Client: The target is a regulatory protein from Streptosporangiales: MRNIPVDLSALTFVCVSPPRPKLVNQETGEVKTDRNGQTVFTVGLSAADAMGRVDLLNVAVVGDQSVTIGEVVTPVGLVAFPWEAVLGGEKRWGVAYRADRIAPVSAVAPPPASASSGSSDSSAAAGVA
My starting binder is this antibody Fv: VH: EVQLVESGGGLVQPGGSLRLSCAASGFTVSSSWMSWVRQAPGKGLEWVASIYLYYGSTDYADSVKGRFTISADTSKNTAYLQMNSLRAEDTAVYYCARMDDFYNGLDLWGQGTLVTVSS VL: DIQMTQSPSSLSASVGDRVTITCRASQDIYKQLAWYQQKPGKAPKLLIYSASRLDSGVPSRFSGSGSGTDFTLTISSLQPEDFATYYCQQDYSDPITFGQGTKVEIK

In silico complex, binder last:
């Protein structure tokens, strides 16, 4: 149970699969929720480094995300979660990913940690998350 | 209403076995980390075991590894702790607790169940 | 294993005092730290998660700070109901470990 923060500074991310509710049970269609009852979504991203190596990540996030295939994005707060289990007497392992949100890289992203906290006394700032 | 209720504690002789149950209501155990945390009389908190059913992952404290088994039954929305080869040092109140995988911290605890290992 | 060391082990304070409890991890745990309150005969209650985020329903007089190895729980104005033992806990790496506890007594 270790959560490893991912350094994003050398990586470029592109949405390659749209946000979809993450299922706990395929047969019942039960969706995964967080402790507050909010639906968990999975977003498919490609991650490219400066050397041109590309990995495909399924990133879990709480709440729906306004991203489309082809958008260059930042998975804010990206964390890797290495897991292991014994299934049918056989050891299995993998890496799961989660993020706080999937933000567009474009200049349209208002500061979600919010310039509003000090920039205008009477104006509401765009929230984070 | 979200809650956890432990049961199955009691008095047992050294070398004996007990099975603890943790019944969940108001949420699904398969969507969370389920943990057992114990507290010996007058002592601090000690993590014992955790299970994450989505992957089938389990983990144990070294002090109980090989003797205790954590499991869960999704049809009963219940987690279990099978305790074998009990020792006097296993005497404690056993809490079950929940943590989701997005936010750390055990945000829901049961009332605890007392296990006493004594001759 | 990551050792969690709390300081002080106990303290006495008056209603209205500012109380500070520290927790040190033996290695970098980033912000993977939680604080709990436990009253005698009761289960622990989550106060702070992710080092600084208040759990739902926790009074705003409680706050947490820190990252890496050094963390602080602060009670800005101690109330009579804050008599309890406080624990820090890391879940960055297995095994999950707790601090030894800090008992807060109200004078």
């Amino acid at each position: 149970m270790r959560n490893i923060p991912v350094d994003l500074s050398a990586l470029t991310f592109v949405c390659v699969s749209p946000p979809r509710p993450k299922l706990v049970n395929q047969e019942t269609g039960e969706v995964k929720t967080d402790r507050n009852g909010q639906t968990v979504f999975t977003v498919g991203l490609s991650a490219a480094d400066a050397m041109g190596r590309v990995d495909l990540l399924n990133v879990a996030v709480v709440g729906d995300q306004s991203v489309t295939i082809g958008e260059v994005v930042t998975p804010v707060g990206l964390v890797a979660f290495p897991w292991e289990a014994v299934l049918g007497g056989e050891k299995r392992w993998g890496v799961a990913y989660r993020a706080d949100r999937i933000a567009p890289v474009s200049a349209v992203a208002p500061p979600p940690a919010s310039a509003s906290s000090g920039s205008s006394d009477s104006s509401a700032a765009a929230g984070v998350a | 209403e979200v809650q956890l209720v432990e049961s199955g504690g009691g008095l047992v002789q050294p070398g004996g076995s007990l099975r603890l149950s943790c019944a969940a209501s108001g949420f699904t155990v398969s969507s969370s980390w389920m943990s057992w945390v114990r507290q010996a009389p007058g002592k601090g908190l000690e993590w014992v075991a955790s299970i994450y059913l989505y992957y089938g992952s389990t983990d144990y404290a070294d002090s109980v590894k090989g003797r205790f088994t954590i499991s869960a039954d999704t049809s009963k929305n219940t987690a279990y702790l099978q305790m074998n080869s009990l020792r006097a040092e296993d005497t404690a109140v056993y809490y079950c607790a929940r943590m989701d995988d997005f936010y750390n911290g055990l945000d829901l605890w049961g009332q605890g169940t007392l296990v006493t290992v004594s001759s | 294993d990551i050792q969690m060391t709390q300081s002080p082990s106990s303290l006495s304070a008056s209603v209205g005092d500012r109380v500070t409890i520290t927790c040190r991890a033996s290695q970098d745990i980033y912000k993977q730290l939680a604080w709990y309150q436990q009253k005698p005969g009761k289960a622990p209650k989550l106060l702070i998660y992710s080092a600084s985020r208040l759990d739902s329903g926790v009074p705003s007089r409680f706050s947490g700070s820190g990252s890496g190895t050094d963390f602080t729980l602060t009670i800005s104005s101690l109330q009579p109901e804050d008599f309890a033992t406080y624990y820090c806990q890391q879940d960055y790496s297995d095994p999950i470990t707790f601090g030894q506890g800090t008992k807060v007594e109200i004078k």
Where do they meet?

Consultant: On a set of strands and their neighbouring loops. HC and LC mark the binder's heavy and light chains, each numbered sequentially; unmarked residues are the target's. CDR-H3 lies against Lys32, Asp34, Arg35 and the strand from Ala60 to Val62. CDR-H1 and CDR-H2 reach Lys32 and an aromatic patch at Phe81 and Trp83, while the light chain meets the target's N-terminus. All structures and binding outcomes here are computed, not measured.

Client: HC Gly105, in CDR-H3, hydrogen-bonds to Arg35 through its backbone. Does HC G105R reduce affinity?

Consultant: Yes, predicted affinity falls sharply. The model finds no reliable placement, so the new contacts are unknown. A long, positive side chain may crowd and repel Arg35. The starting design remains our template, the best so far.

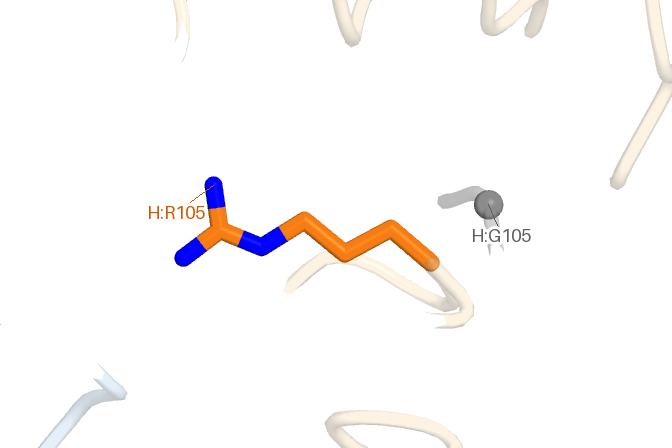
HC G105R has no target residue near enough to draw; close-ups show old side chains in gray, new ones in orange and target residues in blue. Only one of the repeated predictions is pictured each time, with dashes for its possible hydrogen bonds; a bond that most other predictions lack is treated as absent in the text.

Client: HC Phe102 rests against Val40, Ala60, Val61, Val62 and Arg98. Does HC F102I strengthen the hold?

Consultant: No, predicted binding stays roughly where it was, and the template stands. Isoleucine touches Lys32 and Val40, and its backbone bonds to Arg98, perhaps offsetting the lost strand contacts.

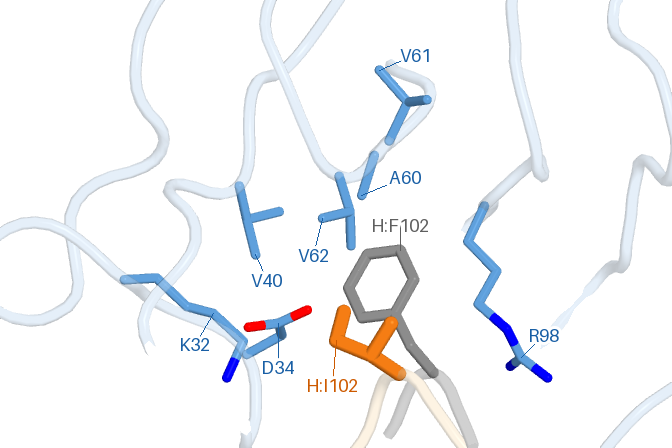
HC F102I is shown with target Lys32, Val40, Ala60 to Val62 and Arg98.

Client: Back to HC Gly105 and its backbone bond to Arg35. Is HC G105I a good idea or a bad one?

Consultant: A bad one by the prediction: binding drops, so glycine stays. Again no trustworthy pose emerges. Since an uncharged replacement also hurts, the loop probably needs glycine's small size or backbone flexibility.

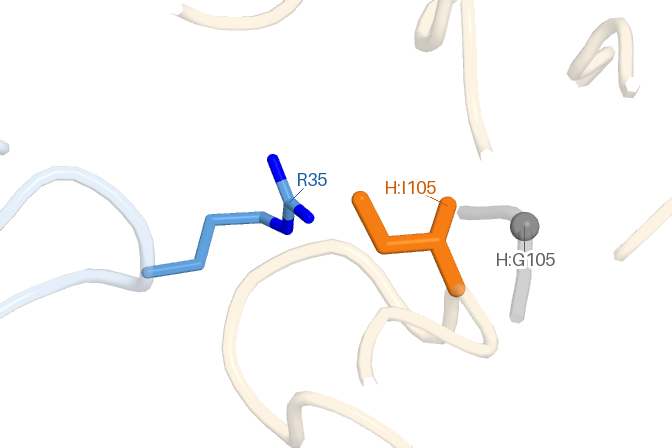
HC G105I is shown with target Arg35.

Client: HC Arg98, at the base of CDR-H3, only grazes Arg35. What happens with HC R98W?

Consultant: Predicted binding goes down, so the mutation is dropped. Tryptophan lies against Arg35, but the binder shifts: HC Ser31 gains packing with Lys32, while HC Tyr55 leaves Phe81. Accommodating the ring may cost more than its contact returns.

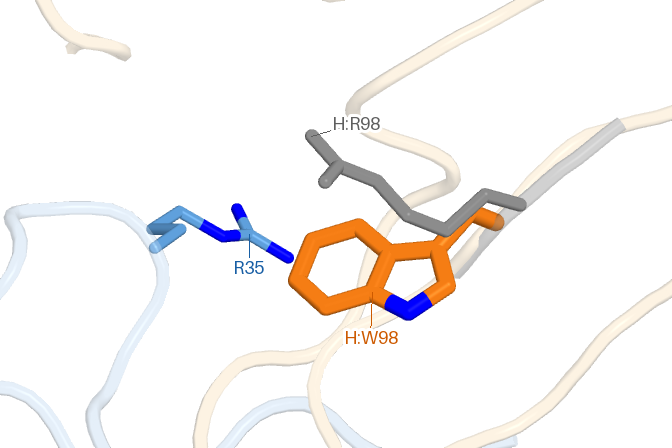
HC R98W is shown with target Arg35.

Client: HC Ser57, in CDR-H2, bonds to the Glu84 backbone. HC Asp100 and HC Asp107 both lean on Arg35 and form salt bridges with it, and the former also bonds to its backbone. Is HC S57I+D100E+D107E tolerated?

Consultant: Yes, with predicted affinity about unchanged, so the template stays. In a shifted pose, HC Ile57 meets Phe81 and Trp83, HC Glu100 touches Asp34 and keeps the backbone bond, and HC Glu107 still touches Arg35. Both salt bridges go, as do the backbone bonds from HC Tyr103 and HC Asn104 to Arg35, while LC Asp94 pairs with Arg2. Gains and losses may cancel, but the individual effects cannot be separated.

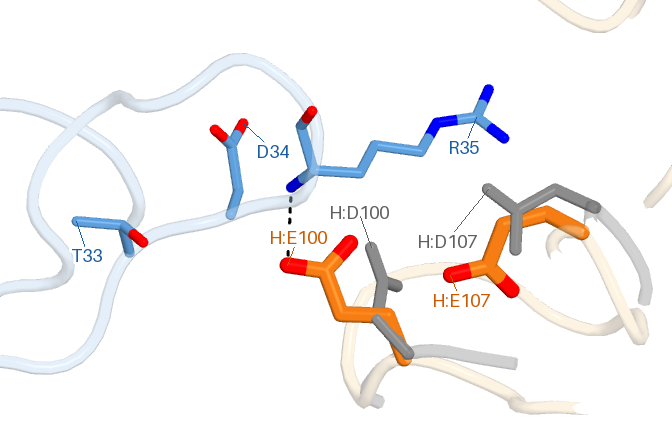
HC D100E+D107E is shown with target Thr33, Asp34 and Arg35.

Client: HC Ser50, in CDR-H2, hardly reaches Met1. Could you say whether HC S50K is favourable?

Consultant: It is predicted to be neutral and is not kept. Lysine finds no lasting partner on the target, suggesting this position contributes little.

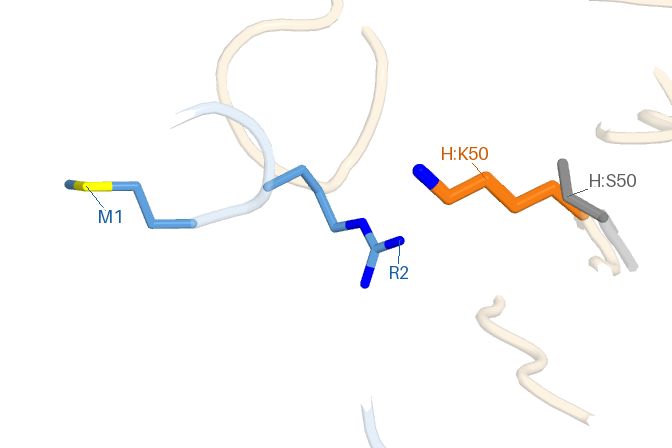
HC S50K is shown with target Met1 and Arg2.

Client: Nearby, HC Tyr52 hydrogen-bonds to Lys32. Does HC Y52W reduce affinity?

Consultant: No, it raises predicted affinity and joins the template. Tryptophan gives up that bond and settles against Phe81. Covering an aromatic surface with a broader ring is probably worth more here than the polar contact.

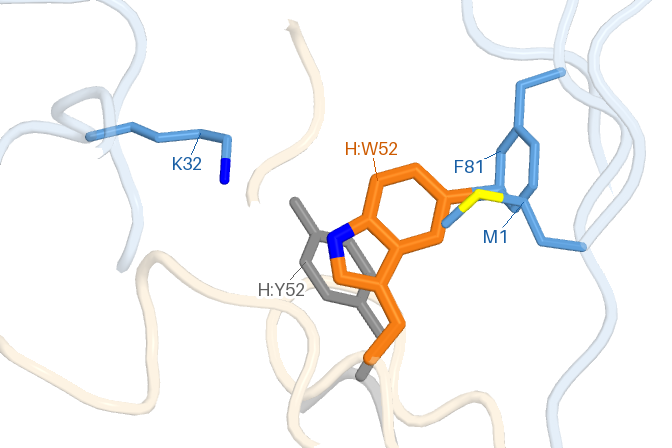
HC Y52W is shown with target Met1, Lys32 and Phe81.

Client: HC Ser32, in CDR-H1, has no stable contact. HC Tyr103 lies against Asp34 and Arg35, its backbone bonding to the latter. LC Gln32, in CDR-L1, just brushes Asn3. Does HC S32D + HC Y103W + LC Q32E strengthen the hold?

Consultant: Yes, modelled binding strengthens, and all three enter the template. HC Asp32 forms a salt bridge with Lys32. HC Trp103 keeps the old contacts, adding a hydrogen bond to Asp34 and packing with Val62. LC Glu32 rests on Asn3 and pairs with target Arg98.

Elsewhere, salt bridges join HC Asp101 to Lys22 and LC Lys31 to target Asp100, though HC Tyr54 leaves Val24 and HC Asp101 loses its backbone bond to Arg98. Better charge matching and a larger ring are plausible reasons, but this trial cannot apportion the credit.

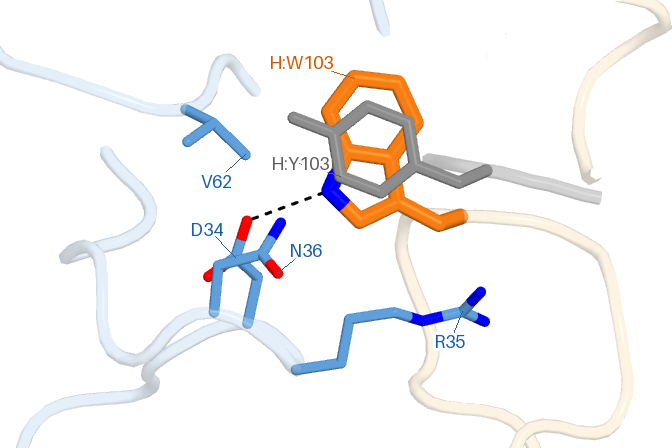
HC Y103W is shown with target Asp34, Arg35, Asn36 and Val62.

Client: HC Ser31, in CDR-H1, touches Val24 and Lys32 and hydrogen-bonds to that lysine. HC S31L: good idea or bad?

Consultant: Neither, really. Predicted binding holds steady, and serine stays. Leucine touches both residues without the hydrogen bond. HC Thr28 gains contact with Val24, while HC Asp100 loses some with Arg35 and LC Asp94 some with Met1, apparently an even trade.

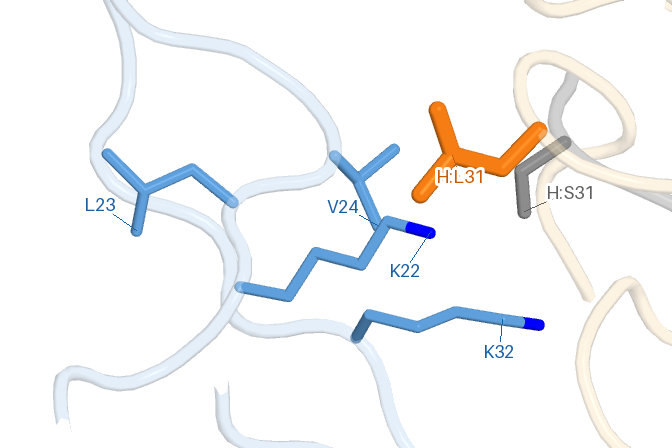
HC S31L is shown with target Lys22, Leu23, Val24 and Lys32.

Client: LC Glu32 now touches Asn3 and pairs with target Arg98. What happens with LC E32G?

Consultant: Binding is expected to fall, so glutamate remains. Glycine makes no lasting contact, and the neighbouring bridge from LC Lys31 to target Asp100 disappears too. The glutamate seems to contribute in its own right, although glycine may also loosen the loop.

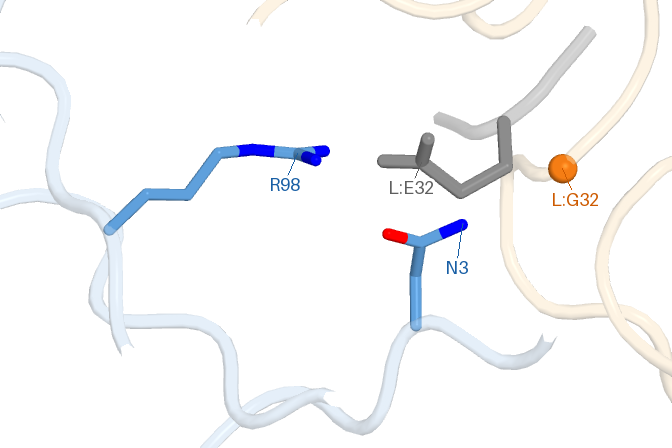
LC E32G is shown with target Asn3 and Arg98.

Client: LC Asp94, in CDR-L3, sits against Met1 and bonds to its backbone through both side chain and main chain. Is LC D94S tolerated without loss of affinity?

Consultant: Yes, and predicted affinity even improves, so the template takes it. Serine keeps only the bond between backbones. The contacts do not explain the gain.

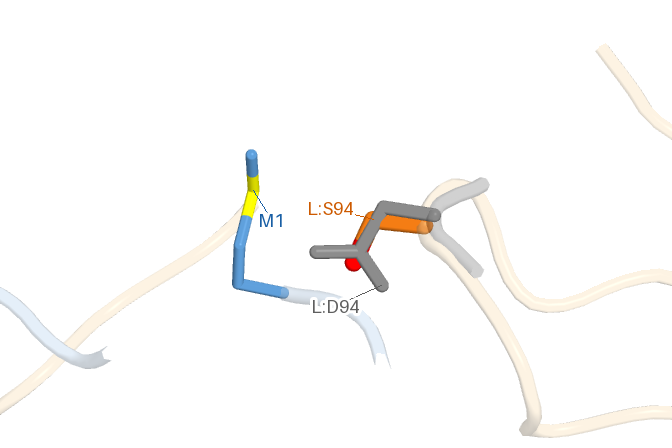
LC D94S is shown with target Met1.

Client: HC Ser57 still bonds to the Glu84 backbone. Would HC S57A be favourable?

Consultant: Neither favourable nor harmful in the prediction, so it is not carried forward. Alanine loses that bond and touches Met1, and LC Ser94 gains a bond to the Met1 backbone. As the earlier isoleucine variant also suggests, the Glu84 bond seems dispensable.

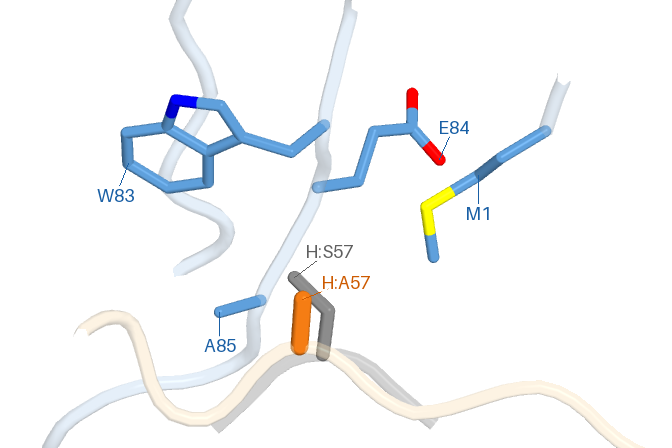
HC S57A is shown with target Met1, Trp83, Glu84 and Ala85.

Client: HC Tyr55, in CDR-H2, rests on Trp83. Does HC Y55D reduce affinity?

Consultant: Yes, the predicted loss is large, and tyrosine stays. Aspartate merely skims Glu84, and the binder shifts. The light chain gains contacts, but HC Trp33 leaves Phe81, and the bridges from HC Asp32 to Lys32 and HC Asp101 to Lys22 break. The likely cause is losing an aromatic support while placing one acid near another.

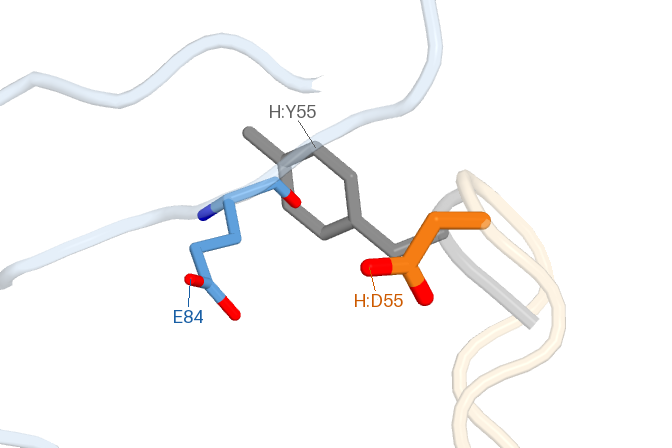
HC Y55D is shown with target Glu84, the old binder overlaid on the new pose.

Client: In this template, HC Ser31 hydrogen-bonds to Lys32. Does HC S31R strengthen the hold?

Consultant: No, modelled binding gets much weaker, so the template is unchanged. Arginine bonds to the Leu23 backbone and touches Val24, while HC Asp100 loses its packing with Arg35. The leucine variant sheds that packing and the Lys32 bond without harm, so positive charge near Lys22 and Lys32 is the likelier problem.

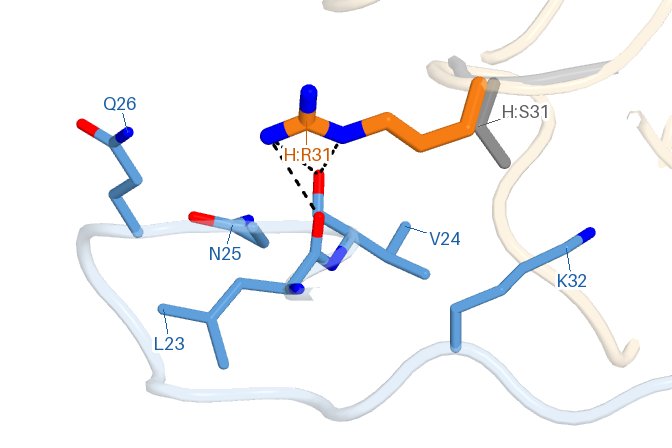
HC S31R is shown with target Leu23 to Gln26 and Lys32.

Client: Which design comes out best overall?

Consultant: The one carrying HC S32D+Y52W+Y103W and LC Q32E+D94S. It is predicted to bind far better than the start, with a confidently modelled interface. Its sequence is: VH: EVQLVESGGGLVQPGGSLRLSCAASGFTVSSDWMSWVRQAPGKGLEWVASIWLYYGSTDYADSVKGRFTISADTSKNTAYLQMNSLRAEDTAVYYCARMDDFWNGLDLWGQGTLVTVSS VL: DIQMTQSPSSLSASVGDRVTITCRASQDIYKELAWYQQKPGKAPKLLIYSASRLDSGVPSRFSGSGSGTDFTLTISSLQPEDFATYYCQQDYSSPITFGQGTKVEIK

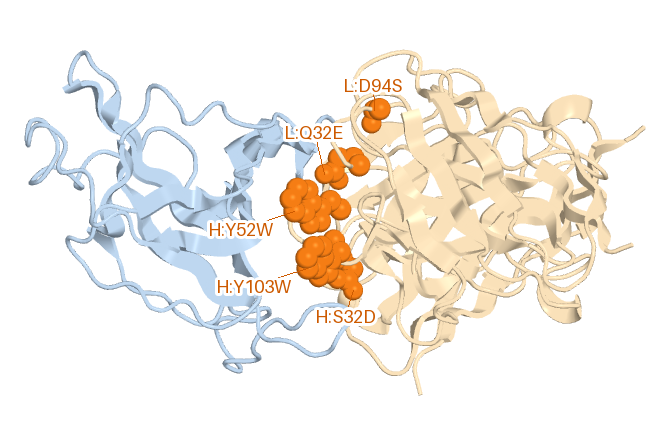
The whole final complex shows the target in pale blue, the binder in pale orange and the mutated side chains as orange spheres.

Client: So what does this target want from a binder?

Consultant: The predictions favour acids facing its basic residues: HC Asp32 and HC Asp101 at Lys32, HC Asp100 and HC Asp107 at Arg35, and LC Glu32 at Arg98. They favour aromatic rings over Phe81 and Trp83, supplied by HC Trp33, HC Trp52 and HC Tyr55. In CDR-H3, HC position 102 accepts phenylalanine or isoleucine, and HC Trp103 spans Asp34, Arg35 and Val62, though its benefit is never isolated. Beside Met1, LC position 94 does better with serine than aspartate.

They argue against bulky replacements for HC Gly105, tryptophan at HC position 98, arginine at HC position 31, stripping the side chain from LC Glu32, and trading the ring of HC Tyr55 for an acid.